# Design review of an antibody Fv against a PAS domain S-box protein

Target, a PAS domain S-box protein: MLELAVVMNAQGVVEEWTPPAVEFFGFSAEEAVGKSLGDLIVPEALRPYHDMGFKRYVQTRQAHCVGFVVEIEALHKDGRLVPIEMKILPTEASEDLLFQAHIRRLTPES

Starting Fv, numbered sequentially along each chain: VH: EVQLVESGGGLIQPGGSLRLSCAASGLTSSNSLMHWVRQAPGKGLEWVSVLVDESLIKYADSVKGRFTISRNNSKNTLYLQMNSLRAEDTAIYYCARSKDLSDNSWGQGTLVTVSS VL: DIQMTQSPSSVSASVGDRVTITCRASQGINDFLAWYQQKPGKAPQLLIYAADELQSGVPPRFSGSGSGTDFTLTITSLQPEDFASYYCQQFNLLNPPTFGGGTKVEIK

Predicted structure:
Amino acid sequence: MLELAVVMNAQGVVEEWTPPAVEFFGFSAEEAVGKSLGDLIVPEALRPYHDMGFKRYVQTRQAHCVGFVVEIEALHKDGRLVPIEMKILPTEASEDLLFQAHIRRLTPES
Amino acid sequence: EVQLVESGGGLIQPGGSLRLSCAASGLTSSNSLMHWVRQAPGKGLEWVSVLVDESLIKYADSVKGRFTISRNNSKNTLYLQMNSLRAEDTAIYYCARSKDLSDNSWGQGTLVTVSS
Amino acid sequence: DIQMTQSPSSVSASVGDRVTITCRASQGINDFLAWYQQKPGKAPQLLIYAADELQSGVPPRFSGSGSGTDFTLTITSLQPEDFASYYCQQFNLLNPPTFGGGTKVEIK
């Protein structure tokens, strides 16, 4: 089971895109850094829901230790859908408010 | 303003088939979520299906394999093909559209009665 | 699937009363929780989205609260038009968007 992490800012814009993320999603770091994570991997019709939910999570610091946890069919660069769990948490050592998205593949039928 | 009008309900025998239609009027886009929700007489709301896009469709377990959701964007029409109907499928069927958490619309519903 | 447990199933109340309805999700749903009002013979109408945001045109006597698994709809001064059935619904993205069992608010 593949698990990976990427880093994004409070607006959901990718700041770090790791080699496991390149393998998992197909986007290179050059393609992903500076782009909204939602625009890269969330199906278009679901983006308003994801973006509003993340924005509200960022604004409510009480919930940051539990994380913003969603299950989605995520987009690969080639258009394939991959079911994932994404858990987003603030980073400990950041002077800027940064977030780490922990992503793992979900198995079908469960 | 989006208006949704369901049609195609009626009385059908168990094992039969029906196709429901949901005509949308007003400004709509293909990136909306489209839903079917049903309500048995005197009972609560039960989600049936969602179409996110043509490659991302979900069904309730109770209808999976028997019902098929589809959409014709050029006609702004959502469909629910219902096969192998059972008495427990008797309900008012609503279509609903949502664009984001705050923007949703519901039709008036169409009654499907499955009875011997 | 995420199960929504809504209570009470019914409540008898008078105009001016405070009514509280609860929903509990079987797993965390962040704040992806909506409340609907349904009058007899009519389609449901959205009251509250994102757990606590009032839909446009909804009177301020309605309020929602909660996050995670426990959510509450409150009507602070019940009016004659508020006698209806109420449903919560979760929409945690690609989980099947399930409803609570409903609460019928009746005049007494």
């Amino acid at each position: 089971m593949l698990e990976l992490a990427v880093v994004m800012n409070a607006q959901g814009v990718v700041e770090e895109w790791t080699p496991p993320a390149v393998e998992f999603f197909g986007f290179s770091a050059e393609e992903a850094v500076g782009k909204s994570l939602g625009d890269l991997i969330v199906p278009e019709a679901l983006r308003p829901y994801h973006d509003m939910g993340f924005k509200r999570y960022v604004q409510t610091r009480q919930a940051h230790c539990v994380g913003f946890v969603v299950e989605i069919e995520a987009l690969h660069k080639d258009g394939r859908l991959v079911p994932i769990e994404m858990k987003i948490l603030p980073t400990e050592a950041s002077e800027d408010l940064l977030f780490q998205a922990h992503i793992r593949r979900l198995t079908p039928e469960s | 303003e989006v208006q949704l009008v369901e049609s195609g309900g009626g009385l059908i025998q168990p094992g039969g088939s029906l196709r429901l239609s949901c005509a949308a009027s007003g400004l709509t886009s293909s990136n909306s979520l489209m839903h079917w929700v049903r309500q048995a007489p005197g009972k609560g709301l039960e989600w049936v299906s969602v179409l996110v896009d043509e490659s991302l469709i979900k069904y309730a377990d109770s209808v999976k394999g028997r019902f098929t959701i589809s959409r014709n964007n050029s006609k702004n029409t959502l469909y629910l093909q219902m096969n192998s109907l059972r008495a427990e499928d008797t309900a008012i069927y609503y279509c609903a559209r949502s664009k984001d958490l705050s923007d949703n619309s519901w039709g008036q519903g169409t009654l499907v009665t499955v009875s011997s | 699937d995420i199960q929504m447990t809504q209570s009470p199933s019914s409540v008898s109340a008078s105009v001016g009363d405070r009514v509280t309805i609860t929903c509990r999700a079987s797993q965390g749903i962040n704040d992806f929780l909506a409340w609907y009002q349904q009058k007899p013979g009519k389609a449901p109408q959205l009251l509250i989205y994102a757990a606590d945001e009032l839909q446009s045109g909804v009177p301020p006597r309605f309020s929602g609260s909660g996050s995670g698994t426990d959510f509450t709809l409150t009507i602070t001064s019940l009016q004659p038009e508020d006698f209806a059935s109420y449903y919560c619904q979760q929409f945690n993205l690609l989980n099947p968007p399930t409803f609570g069992g409903g609460t019928k608010v009746e005049i007494k």

All structures and binding outcomes described here were computed, and none was measured experimentally.

Round 1. Under VH Leu33Asn and VH Leu101Val, predicted affinity fell sharply. VH Leu33 had rested against target Ala45, Leu46 and Tyr49, and VH Leu101 against target Tyr49 and Met52. The variant could not be placed reliably, so its contacts were unknown. A polar amide and a shorter side chain probably covered this hydrophobic patch poorly. The starting Fv remained the parent sequence.

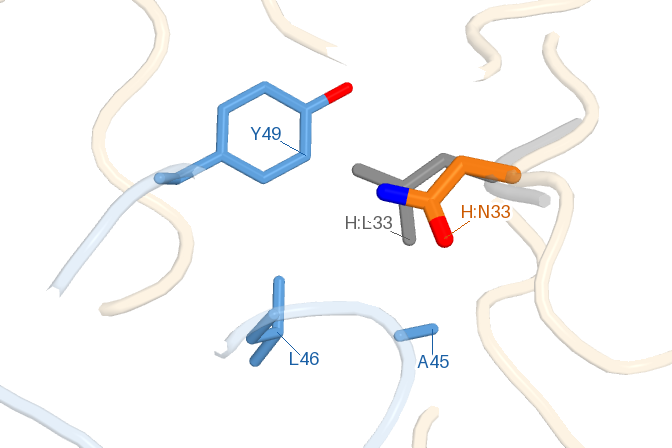
VH Leu33Asn overlaid on the earlier pose near target Ala45, Leu46 and Tyr49, with the old side chain gray, the new one orange and the target blue. In every panel, a dashed line is a polar contact in that particular model; only those that persist from model to model count as bonds in the text.

Round 2. With VH Leu56Ile and VH Leu101Phe, the Fv ranked above the parent sequence as a predicted binder. VH residue 56 moved from target Glu73 to Pro43 and Leu81, more natural partners for an aliphatic group. VH Phe101 kept target Tyr49 and Met52, offering them a broader, aromatic face. Either mutation could have supplied the gain, and both were carried forward.

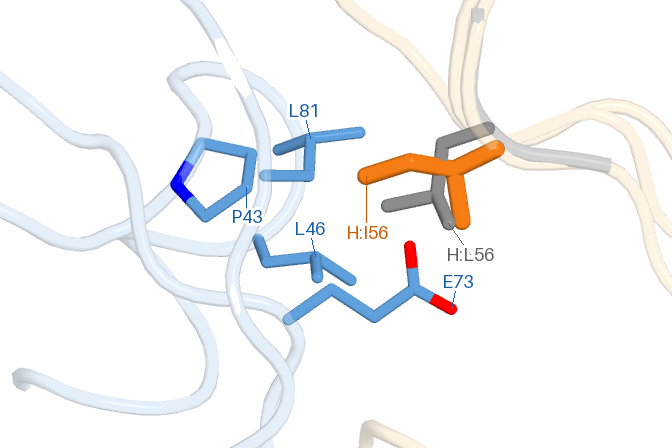
VH Leu56Ile with target Pro43, Leu46, Glu73 and Leu81.

Round 3. When VH Ser98Phe and VL Leu94Phe were introduced, modelled binding weakened greatly. VH Ser98 had hydrogen-bonded to target Tyr49, which phenylalanine could do only through its backbone. VL Phe94 retained the backbone bond to target Glu71 and the packing along Glu71 to Glu73, and also reached Pro83. These contacts hardly explained so large a loss, though crowding by either ring was possible. Both mutations were dropped.

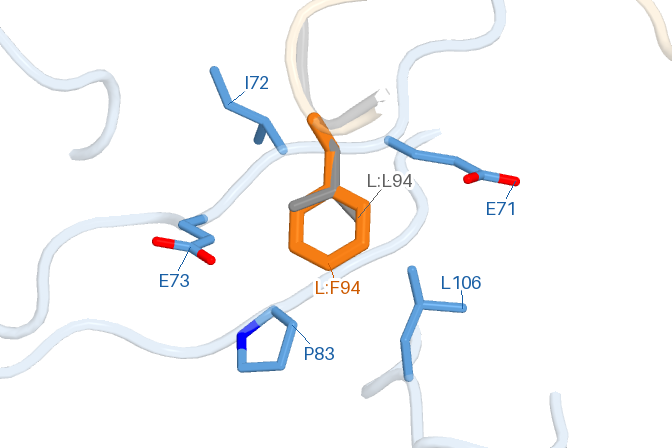
VL Leu94Phe with target Glu71, Ile72, Glu73 and Pro83.

Round 4. Following VL Asn95Gly and VL Pro96Arg, the complex showed improved predicted binding. Glycine gave up a marginal contact with target Glu71, while arginine just reached target Glu109, where proline had had no stable partner. Charge attraction or a freer CDR-L3 backbone may have helped, but the contacts were too faint to decide. Both mutations entered the parent sequence.

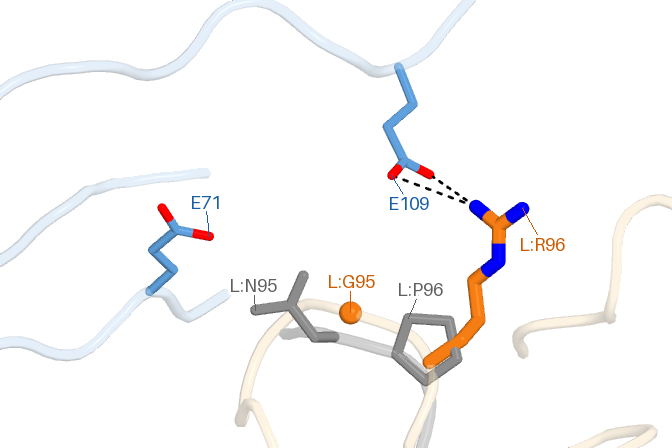
VL Asn95Gly and VL Pro96Arg with target Glu71 and Glu109.

Round 5. Relative to the parent sequence, VH Ile56Ser and VL Leu94Pro severely weakened the computed association. VH Ser56 traded packing against target Pro43 and Leu81 for a hydrogen bond to Glu73. VL Pro94 lost both the backbone bond to target Glu71 and the packing along that strand, plausibly because proline restricts the loop and lacks an amide hydrogen. Other contacts with target Tyr49 and His50 also lapsed, and the pair was discarded.

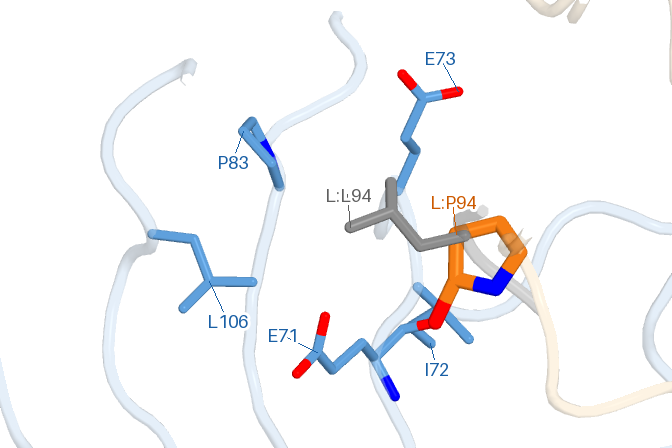
VL Leu94Pro with target Glu71, Ile72 and Glu73.

Round 6. The Fv with VL Phe91Leu and VL Leu93Ile was a weaker predicted hit than the parent sequence. VL Phe91 had lain against target Leu46 and Tyr49, which the smaller leucine failed to hold. VL Ile93 kept target Tyr49, His50 and Ile72 but exchanged Val70 for Leu46, and VH Ser98 lost its backbone bond to target Tyr49. Looser packing around that tyrosine was a likely cause, and neither mutation was kept.

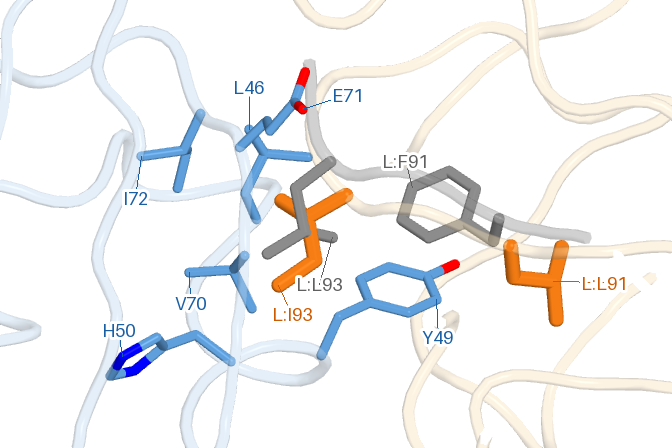
VL Phe91Leu and VL Leu93Ile with target Leu46, Tyr49, His50, Val70 and Ile72.

Round 7. Under VL Ala50Ile and VL Glu53Trp, predicted affinity hardly moved. VL Ile50 preserved the packing and backbone bond with target Arg56 and added Met52, which VH Asp100 now also touched. VL Trp53 only grazed target Arg56, where glutamate had formed a salt bridge. New packing may have offset the lost charge pair. The parent sequence stayed unchanged.

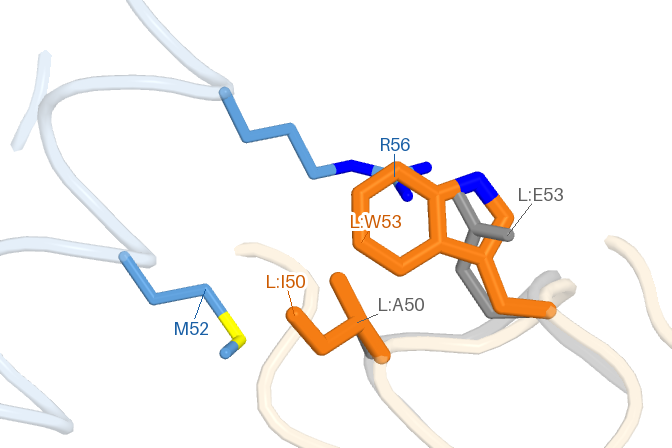
VL Ala50Ile and VL Glu53Trp with target Met52 and Arg56.

Round 8. With VH Asp100Ser and VL Asn92Tyr, the Fv was predicted to rank far below the parent sequence. VH Ser100 kept the backbone bond to target Tyr49. VL residue 92, previously just brushing target Glu71, now packed against Val69 and bonded to its backbone. However, VH Leu33, VH Ser98 and VL Leu93 lost contacts with target Ala45, Tyr49 and His50, respectively, suggesting a poorer fit along the helix. Both mutations were rejected.

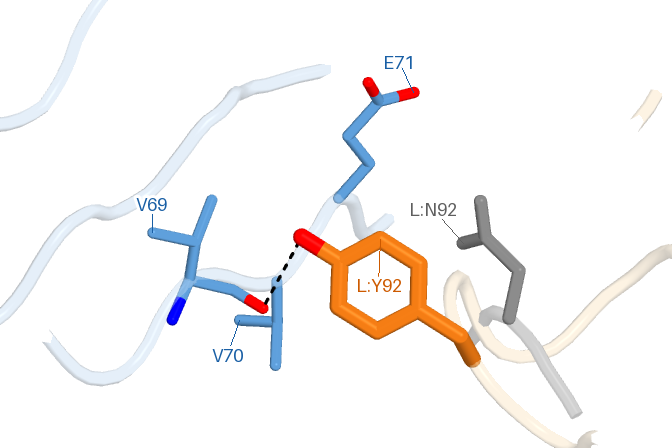
VL Asn92Tyr with target Val69, Val70 and Glu71.

Round 9. Once VL Pro97Thr was introduced, modelled binding improved. Neither residue made lasting contact with the target, so direct interactions did not explain the gain. Releasing the proline constraint may have let CDR-L3 settle more favorably. The mutation joined the parent sequence.

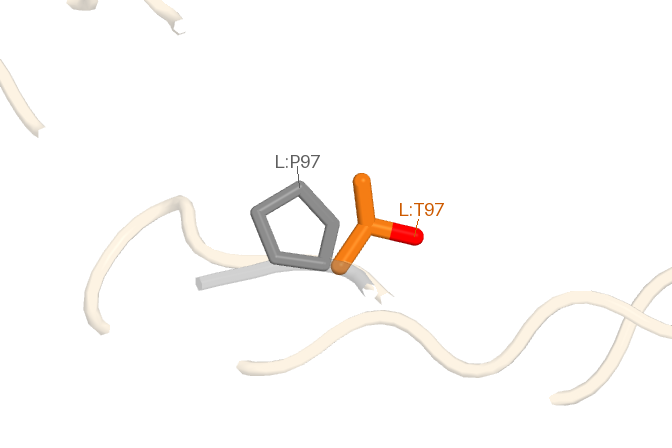
VL Pro97Thr, with no target residue near enough to draw.

Round 10. Following VL Asp31Trp and VL Gly95Phe, the complex showed impaired predicted binding. VL Trp31 spread over target Arg56, Tyr57 and Thr60 but forfeited the salt bridge to Arg56. VL Phe95 reached target Pro43, Leu46 and Glu73, where glycine had only skimmed Leu46. Meanwhile, VH Val52 stopped packing against target Leu46, and VL Ala50 against target Arg56. The rings may have displaced useful neighbors, and neither was retained.

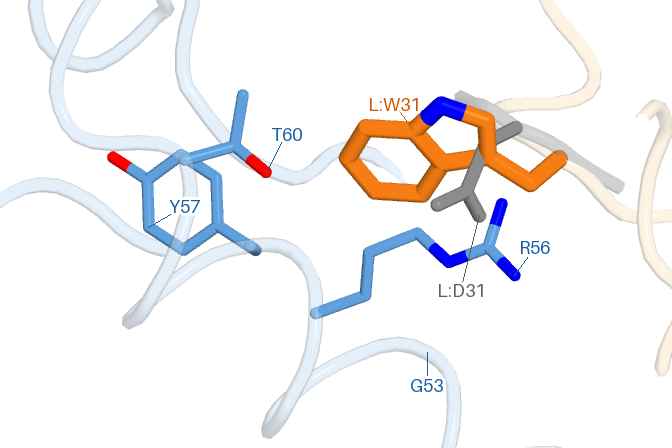
VL Asp31Trp with target Gly53, Arg56, Tyr57 and Thr60.

Round 11. Relative to the parent sequence, VL Phe91Ser weakened the computed association. Serine lost the ring's contacts with target Leu46 and Tyr49 and made no stable replacements. Tested alone, this mutation supported what round 6 had suggested: the position probably needed a large hydrophobic side chain to reach the helix. VL Phe91 stayed.

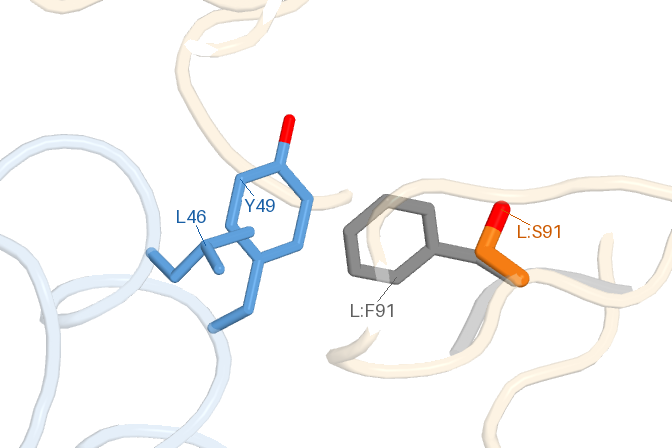
VL Phe91Ser with target Leu46 and Tyr49.

Round 12. The Fv with VH Leu33Ile and VL Phe32Met was a weaker predicted hit than the parent sequence. VH Ile33 kept target Ala45 but swapped Leu46 for Tyr49. VL Phe32 had covered target Gly53, Phe68 and Val70, whereas methionine made only glancing contacts. A flat ring probably suited the surface beside that glycine better. New contacts with target Glu71 and Glu73 did not compensate, and the pair was dropped.

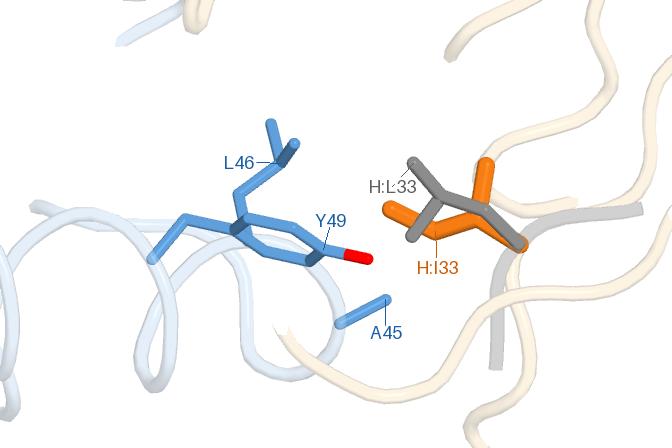
VH Leu33Ile with target Ala45, Leu46 and Tyr49.

Round 13. Under VH Asn31Phe and VL Gln27Leu, predicted affinity stayed about level. VH Phe31 abandoned the hydrogen bond to target Glu44 and the packing against Glu44 and Ala45, while VL residue 27 had no stable target partner in either form. Contacts with target Leu46, Tyr49 and Met52 also disappeared, including a VH Ser98 hydrogen bond, so the neutral result was unexplained. The parent sequence was retained.

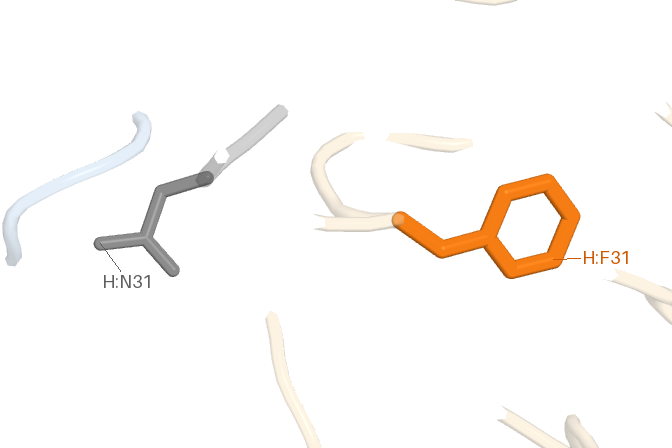
VH Asn31Phe, with the old binder overlaid on the new pose and no target residue near enough to draw.

Round 14. With VH Leu33Phe and VL Tyr49His, the Fv ranked below the parent sequence in predicted binding. VH Phe33 exchanged target Ala45 for Tyr49, and VL His49 lost the framework contact with target Met52. VH Val52 and VL Phe91 both left target Leu46, while VL Leu93 gained backbone bonds to target Glu71 and Glu73. Gains on the strand again seemed insufficient to repay losses on the helix. Neither mutation was adopted.

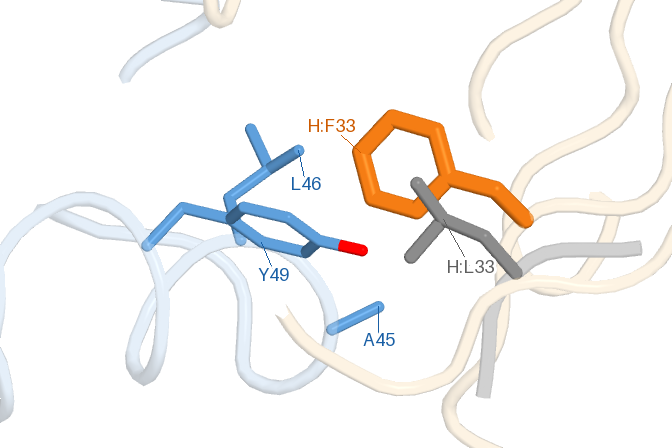
VH Leu33Phe with target Ala45, Leu46 and Tyr49.

Round 15. When VH Asp100Ile and VL Asp52Tyr were introduced, modelled binding weakened. VH Ile100 kept the backbone bond to target Tyr49 and added packing against Pro48 and Tyr49. VL Tyr52 reduced a salt bridge with target Arg56 to a light touch, and contacts with target Glu44 and Met52 lapsed elsewhere. Removing either acidic group could have contributed, and both mutations were set aside.

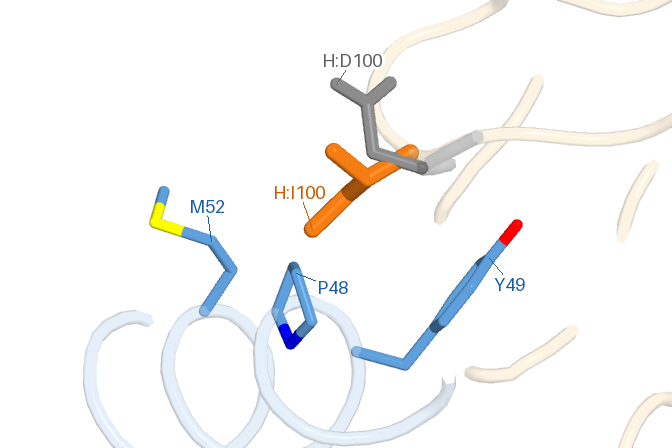
VH Asp100Ile with target Pro48, Tyr49 and Met52.

The best design was the one reached in round 9: VH: EVQLVESGGGLIQPGGSLRLSCAASGLTSSNSLMHWVRQAPGKGLEWVSVLVDESIIKYADSVKGRFTISRNNSKNTLYLQMNSLRAEDTAIYYCARSKDFSDNSWGQGTLVTVSS VL: DIQMTQSPSSVSASVGDRVTITCRASQGINDFLAWYQQKPGKAPQLLIYAADELQSGVPPRFSGSGSGTDFTLTITSLQPEDFASYYCQQFNLLGRTTFGGGTKVEIK

It carried VH Leu56Ile and Leu101Phe with VL Asn95Gly, Pro96Arg and Pro97Thr. It was predicted to bind far better than the starting Fv, with a confidently modelled interface.

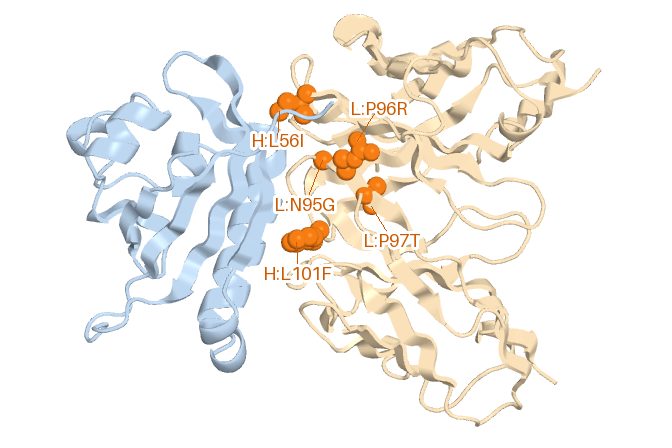
The final complex, with the target pale blue, the binder pale orange and the mutated side chains as orange spheres.

Overall, the predictions favored closely fitted hydrophobic cover for target Leu46, Tyr49 and Met52, supplied by aliphatic VH Leu33, VH Val52 and VL Leu93 and aromatic VH Phe101, VL Tyr49 and VL Phe91. Of these, only VL Phe91 was tested alone. Along the target's strands, they favored a ring at VL 32 and aliphatic side chains at VL 94 and VH 56.

The preferred design also matched charges, with VL Asp31, Asp52 and Glu53 around target Arg56, VH Lys58 bridging target Glu73 and Glu109, and VL Arg96 paired with Glu109. Variants without proline at VL 94, 96 and 97 fared better. The predictions argued against shrinking VL 91 and, less certainly because the mutations came in pairs, against polar residues at VH 33 or 56, replacing the interface aspartates, or adding rings at VH 33 or 98 or at VL 92, 94 or 95, even where those rings made new contacts.